User: An arginine stands on a strand of my target, beside a patch of hydrophobic side chains. The target is a TonB C-terminal domain-containing protein from Sphaerotilaceae, and the starting design is a 66-residue minibinder.

Target: MIPPAPVPAPAPLLGVNGLPLPKTPRTAAELRQQAAERMVAANPTHSYMGKPQDILLAIPVLEVELHADGSIKRINVLRRPGQAPETLQIAIEALHRAAPFGDVSHLPTPWTFIETFLFNDDRKFKPRTLDGG

Starting design: QLSREEIIFRMILRLVFLLYDLNREGRIKEMEETLKIIEKLAKKIPDDKDAQWFYRYYKKVFKRAQ

Predicted structure:
């Protein structure tokens, strides 16, 4: 949970995490793309956007179940990291910092997305969704 | 209710767990056979970018370990 900080006069449409309010995704693919972008934007000290290193430190896979409003209902661990177990908690906290992920009430149930976290040696992640290759 | 693609991706994740166990035990031939199964599964869902990523990554990792 990110406690509210003293915020300068808010721009319209900013959430408590300092990000613009999420857009309503029109498809599961848009949900997944926006969620990944929000994870990077909400976690500047624990994420990167460059090319992933050849051999990654850790690769947890998380499934996120959402309430209709795009808030996190539950996080399921589909794959634990093979080393650097702290990266799992970093990924979970990154999801909480990036929520909510947009109103999903119009999408078919279940309202979920999966993300694979590509952790480098500095223990920063890049979402696979944002990796071109 | 999981789609066919989601089921296959989760099967790939479980086979990747097996690769780690086989590697720790030094069972290289079984690792090679497991990678072939992962390849076959990934080919069944060629548009699933998660499955393709995992196959390419673990093929690379285990080539370099040899």
């Amino acid at each position: 949970m990110i406690p509210p900080a003293p915020v300068p006069a808010p721009a319209p449409l900013l959430g408590v995490n300092g990000l613009p309010l999420p857009k309503t995704p029109r498809t599961a693919a848009e949900l997944r793309q926006q969620a990944a972008e929000r994870m990077v934007a909400a976690n500047p000290t624990h994420s990167y956007m460059g090319k992933p290193q050849d051999i990654l430190l850790a690769i947890p896979v998380l499934e996120v179940e959402l309430h209709a409003d795009g808030s996190i209902k539950r996080i399921n661990v589909l794959r634990r990291p093979g080393q650097a177990p702290e990266t799992l908690q970093i990924a979970i906290e990154a999801l909480h910092r990036a929520a909510p992920f947009g109103d999903v009430s119009h999408l078919p149930t279940p309202w979920t997305f999966i993300e694979t976290f590509l952790f480098n040696d500095d223990r920063k992640f890049k979402p696979r969704t944002l990796d071109g290759g | 209710q999981l789609s066919r693609e989601e089921i296959i991706f989760r099967m790939i994740l479980r086979l990747v767990f097996l690769l780690y166990d086989l590697n720790r035990e030094g069972r290289i031939k079984e690792m090679e056979e497991t990678l072939k199964i992962i390849e076959k599964l990934a080919k069944k869902i060629p548009d699933d970018k998660d499955a393709q990523w995992f196959y390419r990554y673990y093929k690379k990792v285990f080539k370099r370990a040899q």

How do they meet?

Reply: The binder uses its first and third helices, and that arginine, the target's Arg79, touches Phe54 and Tyr58 on the third. All structures and outcomes here are computed, so statements about binding reflect the predicted quality of the interface, with no experiment behind them.

User: The first candidate is Tyr57→Gly in the binder's third helix. What happens?

Reply: Tyr57 rests against the target's Leu56 and Ile59 and hydrogen-bonds to the Leu56 backbone. The mutation is predicted to impair binding severely and is dropped. The binder can no longer be placed reliably on the target. Glycine may loosen the helix as well as removing the side chain, so the missing ring need not be the cause.

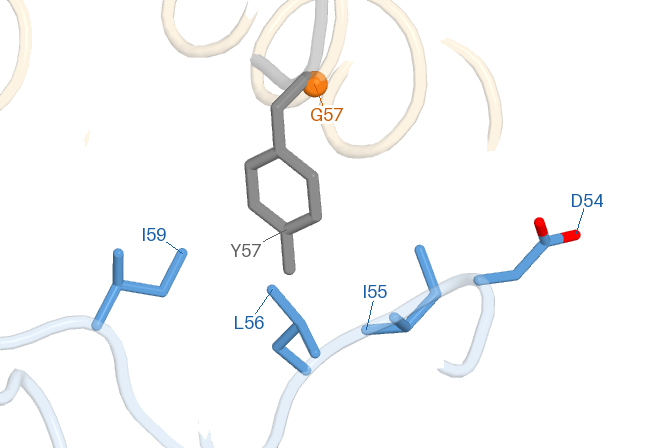
Tyr57→Gly laid onto the earlier design's pose, with the old side chain gray, the new residue orange, and target Asp54, Ile55, Leu56 and Ile59 blue. These views use one predicted model apiece and draw its polar contacts as dashes; some don't hold up in repeat predictions, and the text doesn't count them.

User: What about Phe54→His in the same helix?

Reply: Phe54 lies against the target's Ile59, Val61, Arg79 and Thr116. Histidine is predicted to improve binding, making this the best design so far. It trades that broad packing for a hydrogen bond to Thr116, whose hydroxyl may suit a polar ring in this setting.

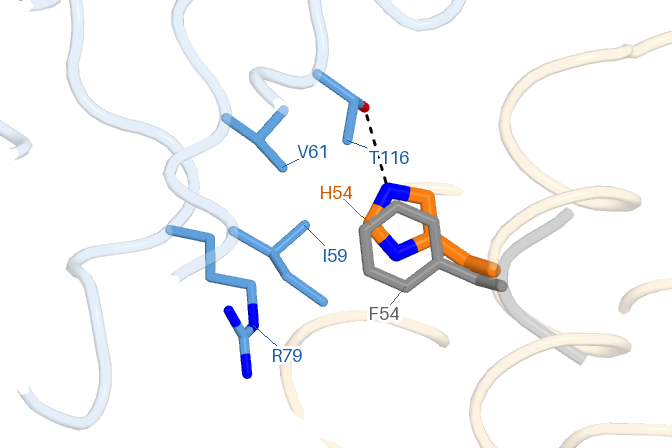
Phe54→His with target Ile59, Val61, Arg79 and Thr116.

User: And Lys60→Arg?

Reply: The binder's Lys60 leans on the target's Asp54, forming a salt bridge and a hydrogen bond to its backbone. Predicted binding is about the same, so lysine stays. Arginine keeps the charge but only grazes Asp54, suggesting that this close pairing contributes little.

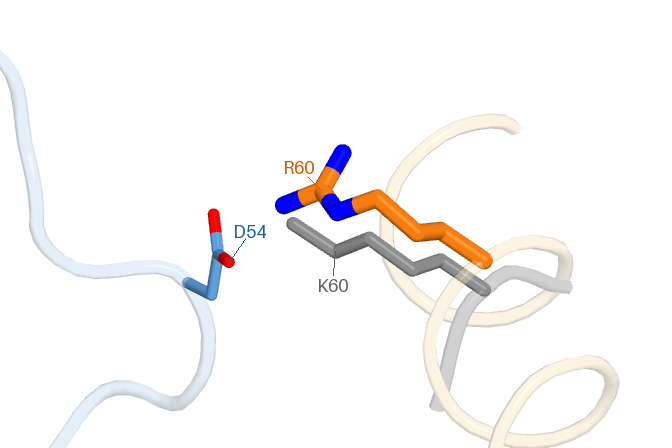
Lys60→Arg beside target Asp54.

User: What does Phe17→Asp do in the first helix?

Reply: Phe17 has no lasting contact with the target. The mutation is expected to help, and it joins His54 in the best design so far. Asp17 forms a salt bridge with the target's Arg79, while the binder's Arg14 gains a hydrogen bond to the backbone of target Leu78. The likely benefit is that an idle position now offers the arginine an opposite charge.

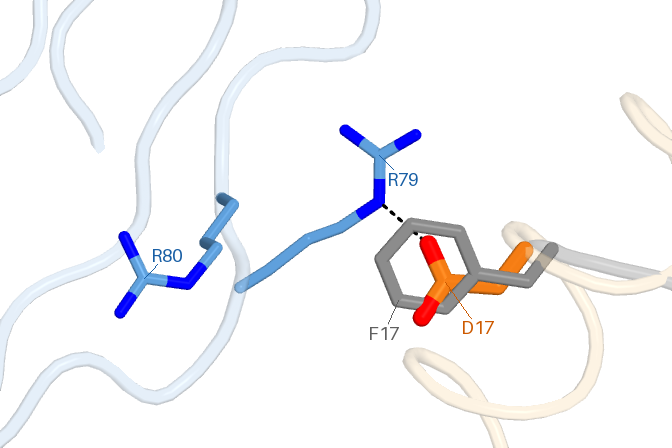
Phe17→Asp with target Arg79 and Arg80.

User: How does Lys49→Tyr fare?

Reply: Lys49, in the third helix, only brushes the target's Arg128. No real change is predicted, and the candidate is set aside. Tyrosine makes equally faint contact, probably because the position lies at the rim of the interface.

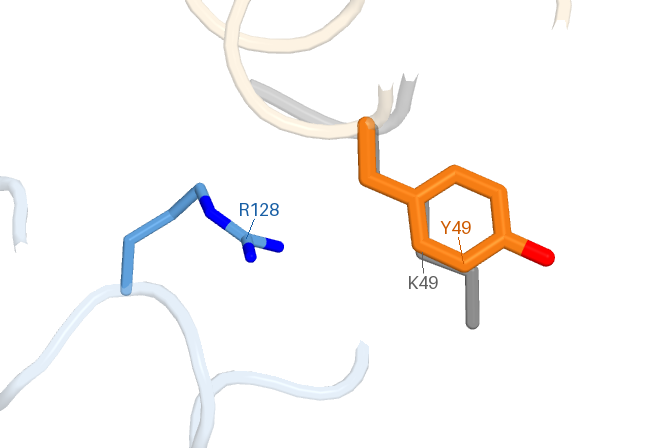
Lys49→Tyr near target Arg128.

User: What if the first helix carries Leu13→Lys?

Reply: Leu13 nestles against Val61, Leu78 and Arg79 on the target's strands. This is a large predicted loss, so leucine stays. Lysine still reaches Val61 and Leu78, but the Arg79 contact goes, as does the hydrogen bond from binder Arg14. A positive charge is probably costly on a hydrophobic patch, where it is partly shielded from water, especially next to an arginine.

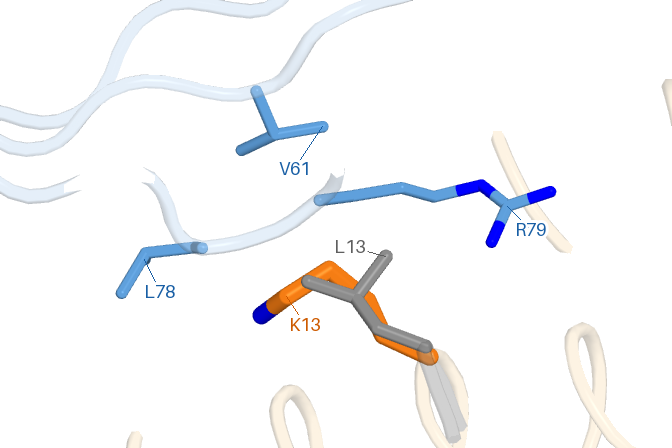
Leu13→Lys with target Val61, Leu78 and Arg79.

User: Back at position 57, what about Tyr57→Asn?

Reply: The tyrosine still covers the target's Leu56 and Ile59 and bonds to the Leu56 backbone. Predicted binding holds level, and tyrosine is retained. Asparagine only skims target Asp54 and Ile59, and binder Lys60 loses its packing and salt bridge with Asp54. The ring thus looks dispensable here. Glycine's problem may have been flexibility, although that mutation was made in an earlier design.

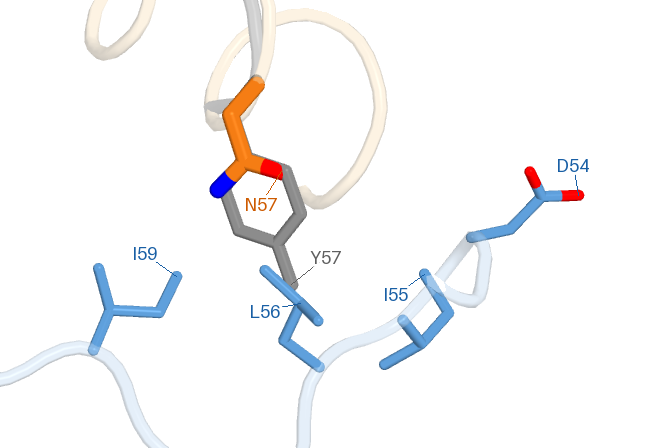
Tyr57→Asn with target Asp54, Ile55, Leu56 and Ile59.

User: And next door, Tyr58→Asp?

Reply: Tyr58 hydrogen-bonds to the target's Arg79. The predicted effect is neutral, so the mutation is not kept. Asp58 makes a salt bridge with Arg79, while binder Asp17 switches to target Arg80, joined by binder Asp21. The binder's Val16 gains packing against Arg79, but its Phe9 leaves target Val61 and its Arg14 lets go of target Leu78. These exchanges plausibly cancel out.

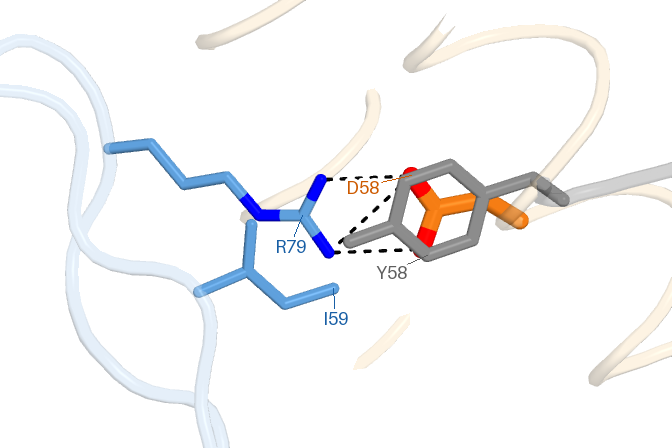
Tyr58→Asp with target Ile59 and Arg79.

User: What comes of Lys49→Met?

Reply: Lys49 has just its glancing contact with the target's Arg128. Methionine is expected neither to help nor to hurt, and is left out. It hardly reaches Arg128 either, and binder Asp50 now sits near the like charge of target Glu115, with no evident cost.

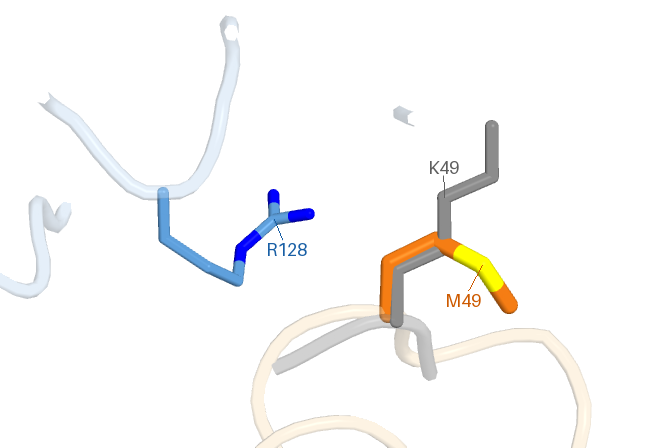
Lys49→Met near target Arg128.

User: How about Phe9→Met in the first helix?

Reply: Phe9 sits on the target's Val61 and Ile114. Modelled binding is much the same, so phenylalanine remains. Methionine only just meets Ile114, but binder Val16 settles against target Arg79 and binder Asp50 against Ile114, which may compensate.

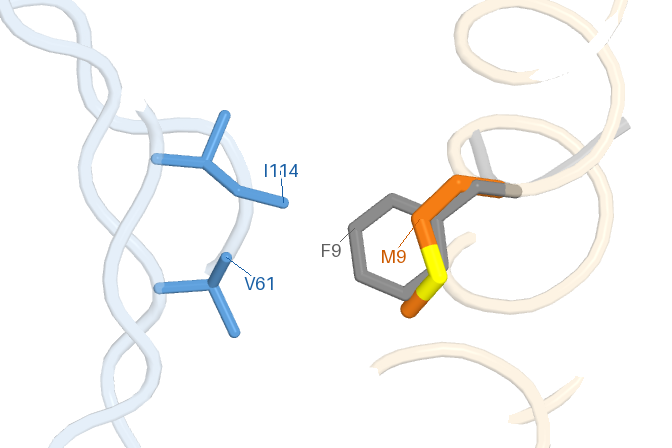
Phe9→Met with target Val61 and Ile114.

User: What does Arg14→Trp do?

Reply: Arg14, also in the first helix, donates a hydrogen bond to the backbone of the target's Leu78. The prediction is essentially unchanged, and arginine stays. Tryptophan finds no stable partner, which suggests that the bond is expendable.

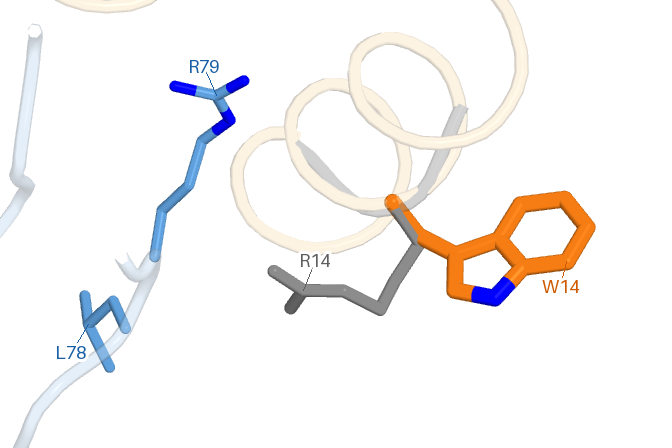
Arg14→Trp with target Leu78 and Arg79.

User: Farther along that helix, what about Tyr20→Glu?

Reply: Tyr20 makes only slight contact with the target's Arg79. The result is a predicted gain, and Glu20 is carried forward with Asp17 and His54. Glutamate forms a salt bridge with Arg79 while Asp17 keeps its own, so the acids probably reinforce each other. The binder's Val16 also meets Arg79, and its Asp50 gains a hydrogen bond to target Thr116, though close to the negative charge of target Glu115.

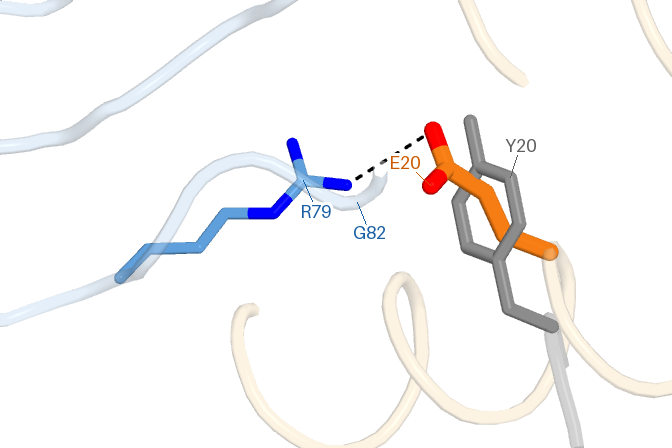
Tyr20→Glu with target Arg79 and Gly82.

User: What happens if His54→Phe now restores the starting residue?

Reply: In the best design so far, His54 rests against the target's Thr116 without its earlier hydrogen bond. The reversal leaves predicted binding about where it is, so histidine stays. Phenylalanine again touches target Ile59, Val61, Arg79 and Thr116, while binder Val16 and Tyr58 lose their packing against Arg79. Histidine's earlier advantage seems to depend on the surrounding design.

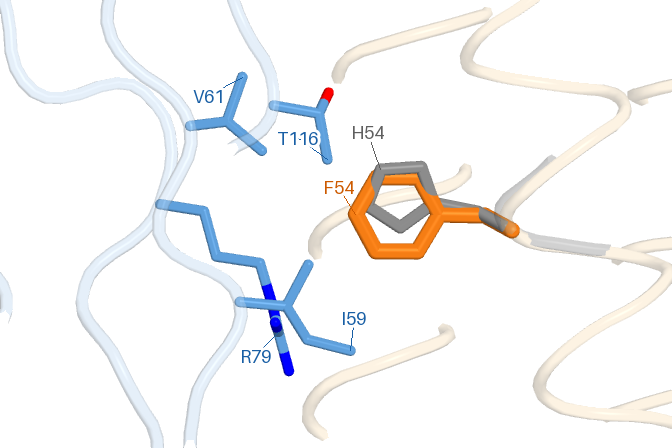
His54→Phe with target Ile59, Val61, Arg79 and Thr116.

User: And Arg14→Val?

Reply: Arg14 still bonds to the backbone of target Leu78. Neither gain nor loss is predicted, and valine is not adopted. The short side chain makes no sustained contact, and binder Tyr58 stops packing against target Arg79. Neither interaction appears essential.

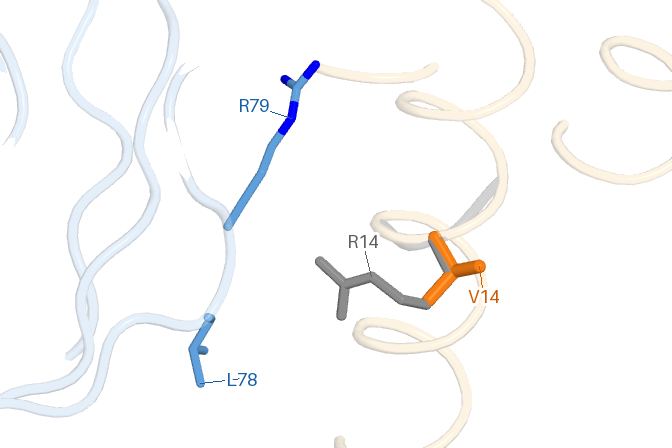
Arg14→Val with target Leu78 and Arg79.

User: How does Val61→Ile fare, at the binder's own position 61?

Reply: This third-helix valine just grazes Ile55 in a target loop. The candidate is predicted to bind about as well, so valine stays. The larger isoleucine does pack against Ile55, but binder Tyr57 loses its contact there, so one contact may simply replace another.

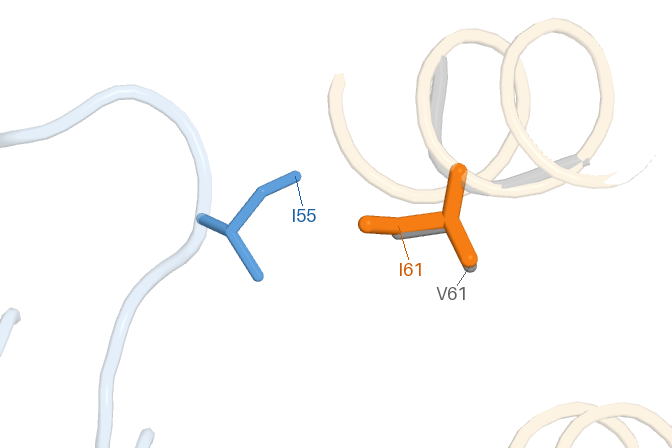
Binder Val61→Ile beside target Ile55.

User: What about Arg14→Met?

Reply: This removes the group that bonds to the target's Leu78 backbone. Expected binding is similar, and the best design so far stands. Methionine is long and flexible, yet it settles nowhere on the target, perhaps because no pocket is within reach.

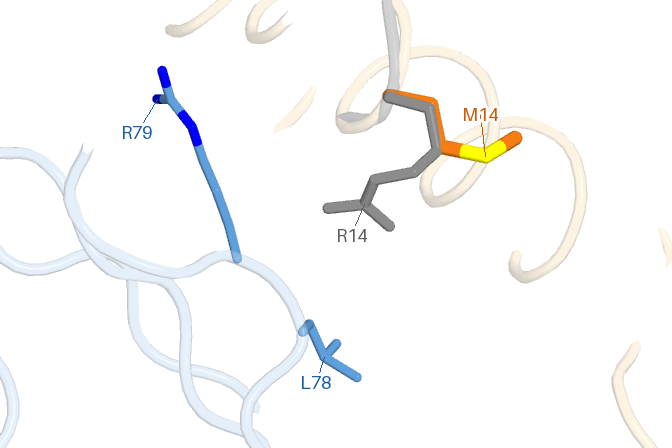
Arg14→Met with target Leu78 and Arg79.

User: And reversing the charge with Arg14→Glu?

Reply: The same bond to target Leu78 is at stake. The prediction again comes out even, and arginine is kept. Glutamate has no persistent contact, even with the target's Arg79 in the neighborhood. An acid apparently needs suitable placement to pair with it.

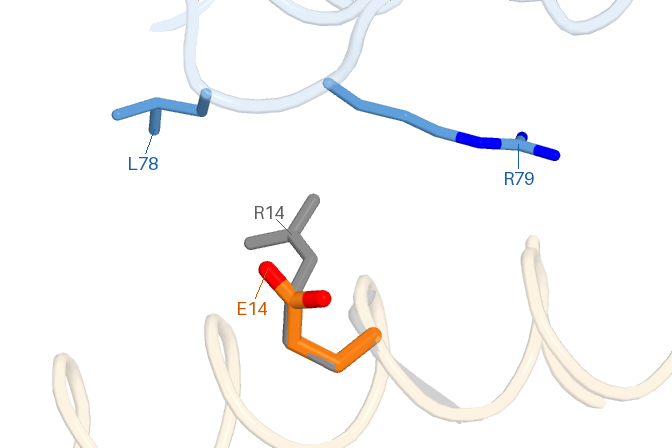
Arg14→Glu with target Leu78 and Arg79.

User: What does Lys60→His do in the third helix?

Reply: Lys60 holds the target's Asp54 through packing, a salt bridge and a backbone hydrogen bond. No clear shift in binding is predicted, so lysine remains. Histidine lies against Asp54 and hydrogen-bonds to it, which suggests that a salt bridge is optional here.

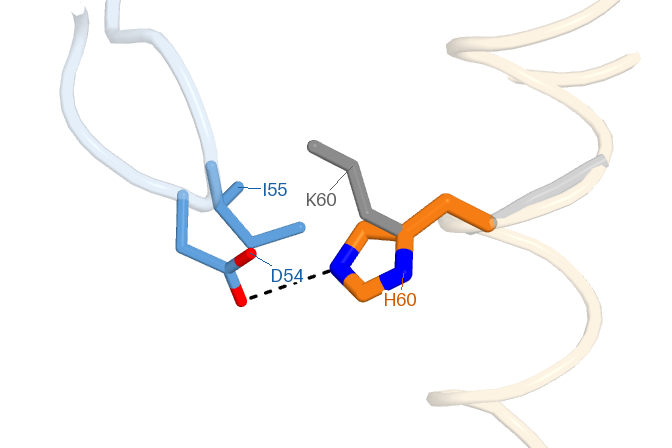
Lys60→His with target Asp54 and Ile55.

User: How about Tyr58→Asn?

Reply: Tyr58 both leans on the target's Arg79 and hydrogen-bonds to it. The mutation is predicted to make little difference and is not kept. Asparagine has no steady hold on the target, but binder Trp53 gains packing against target Thr116 and binder His54 hydrogen-bonds to that threonine, possibly offsetting the loss.

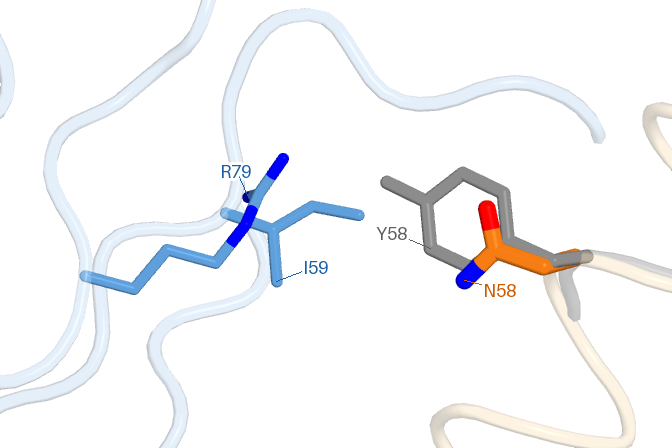
Tyr58→Asn with target Ile59 and Arg79.

User: Which design is best overall?

Reply: It is the one carrying Phe17→Asp, Tyr20→Glu and Phe54→His. It is predicted to bind far better than the starting design, and its interface is modelled with confidence.

Final design: QLSREEIIFRMILRLVDLLEDLNREGRIKEMEETLKIIEKLAKKIPDDKDAQWHYRYYKKVFKRAQ

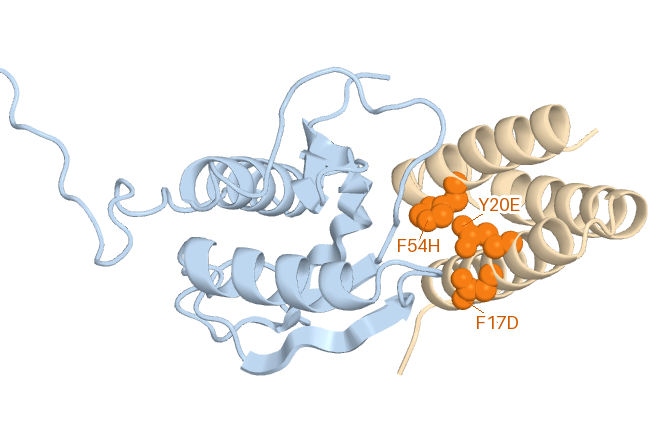
The whole final complex, with the target pale blue, the binder pale orange, and the mutated side chains Asp17, Glu20 and His54 as orange spheres.

User: So what does this target want from a binder?

Reply: The predictions favor acids at binder positions 17 and 20, both paired with the target's Arg79, beside a hydrophobic residue such as Leu13 covering target Val61 and Leu78. At binder position 54, histidine is favored early on, but phenylalanine does about as well once both acids are present.

The modelled interface also includes binder Trp53 against target Leu56, Ile59, Leu118 and Arg128. Salt bridges link binder Asp50 to target Arg32 and Arg128, binder Arg10 to target Glu63, and binder Arg64 to target Asp54. No candidate mutates these binder residues, so their importance is untested.

Binder positions 9, 14, 49, 58, 60 and 61 tolerate the substitutions tried without a predicted gain, and position 57 accepts asparagine. The predictions favor avoiding glycine at 57 and keeping a positive charge out of the hydrophobic contact at 13.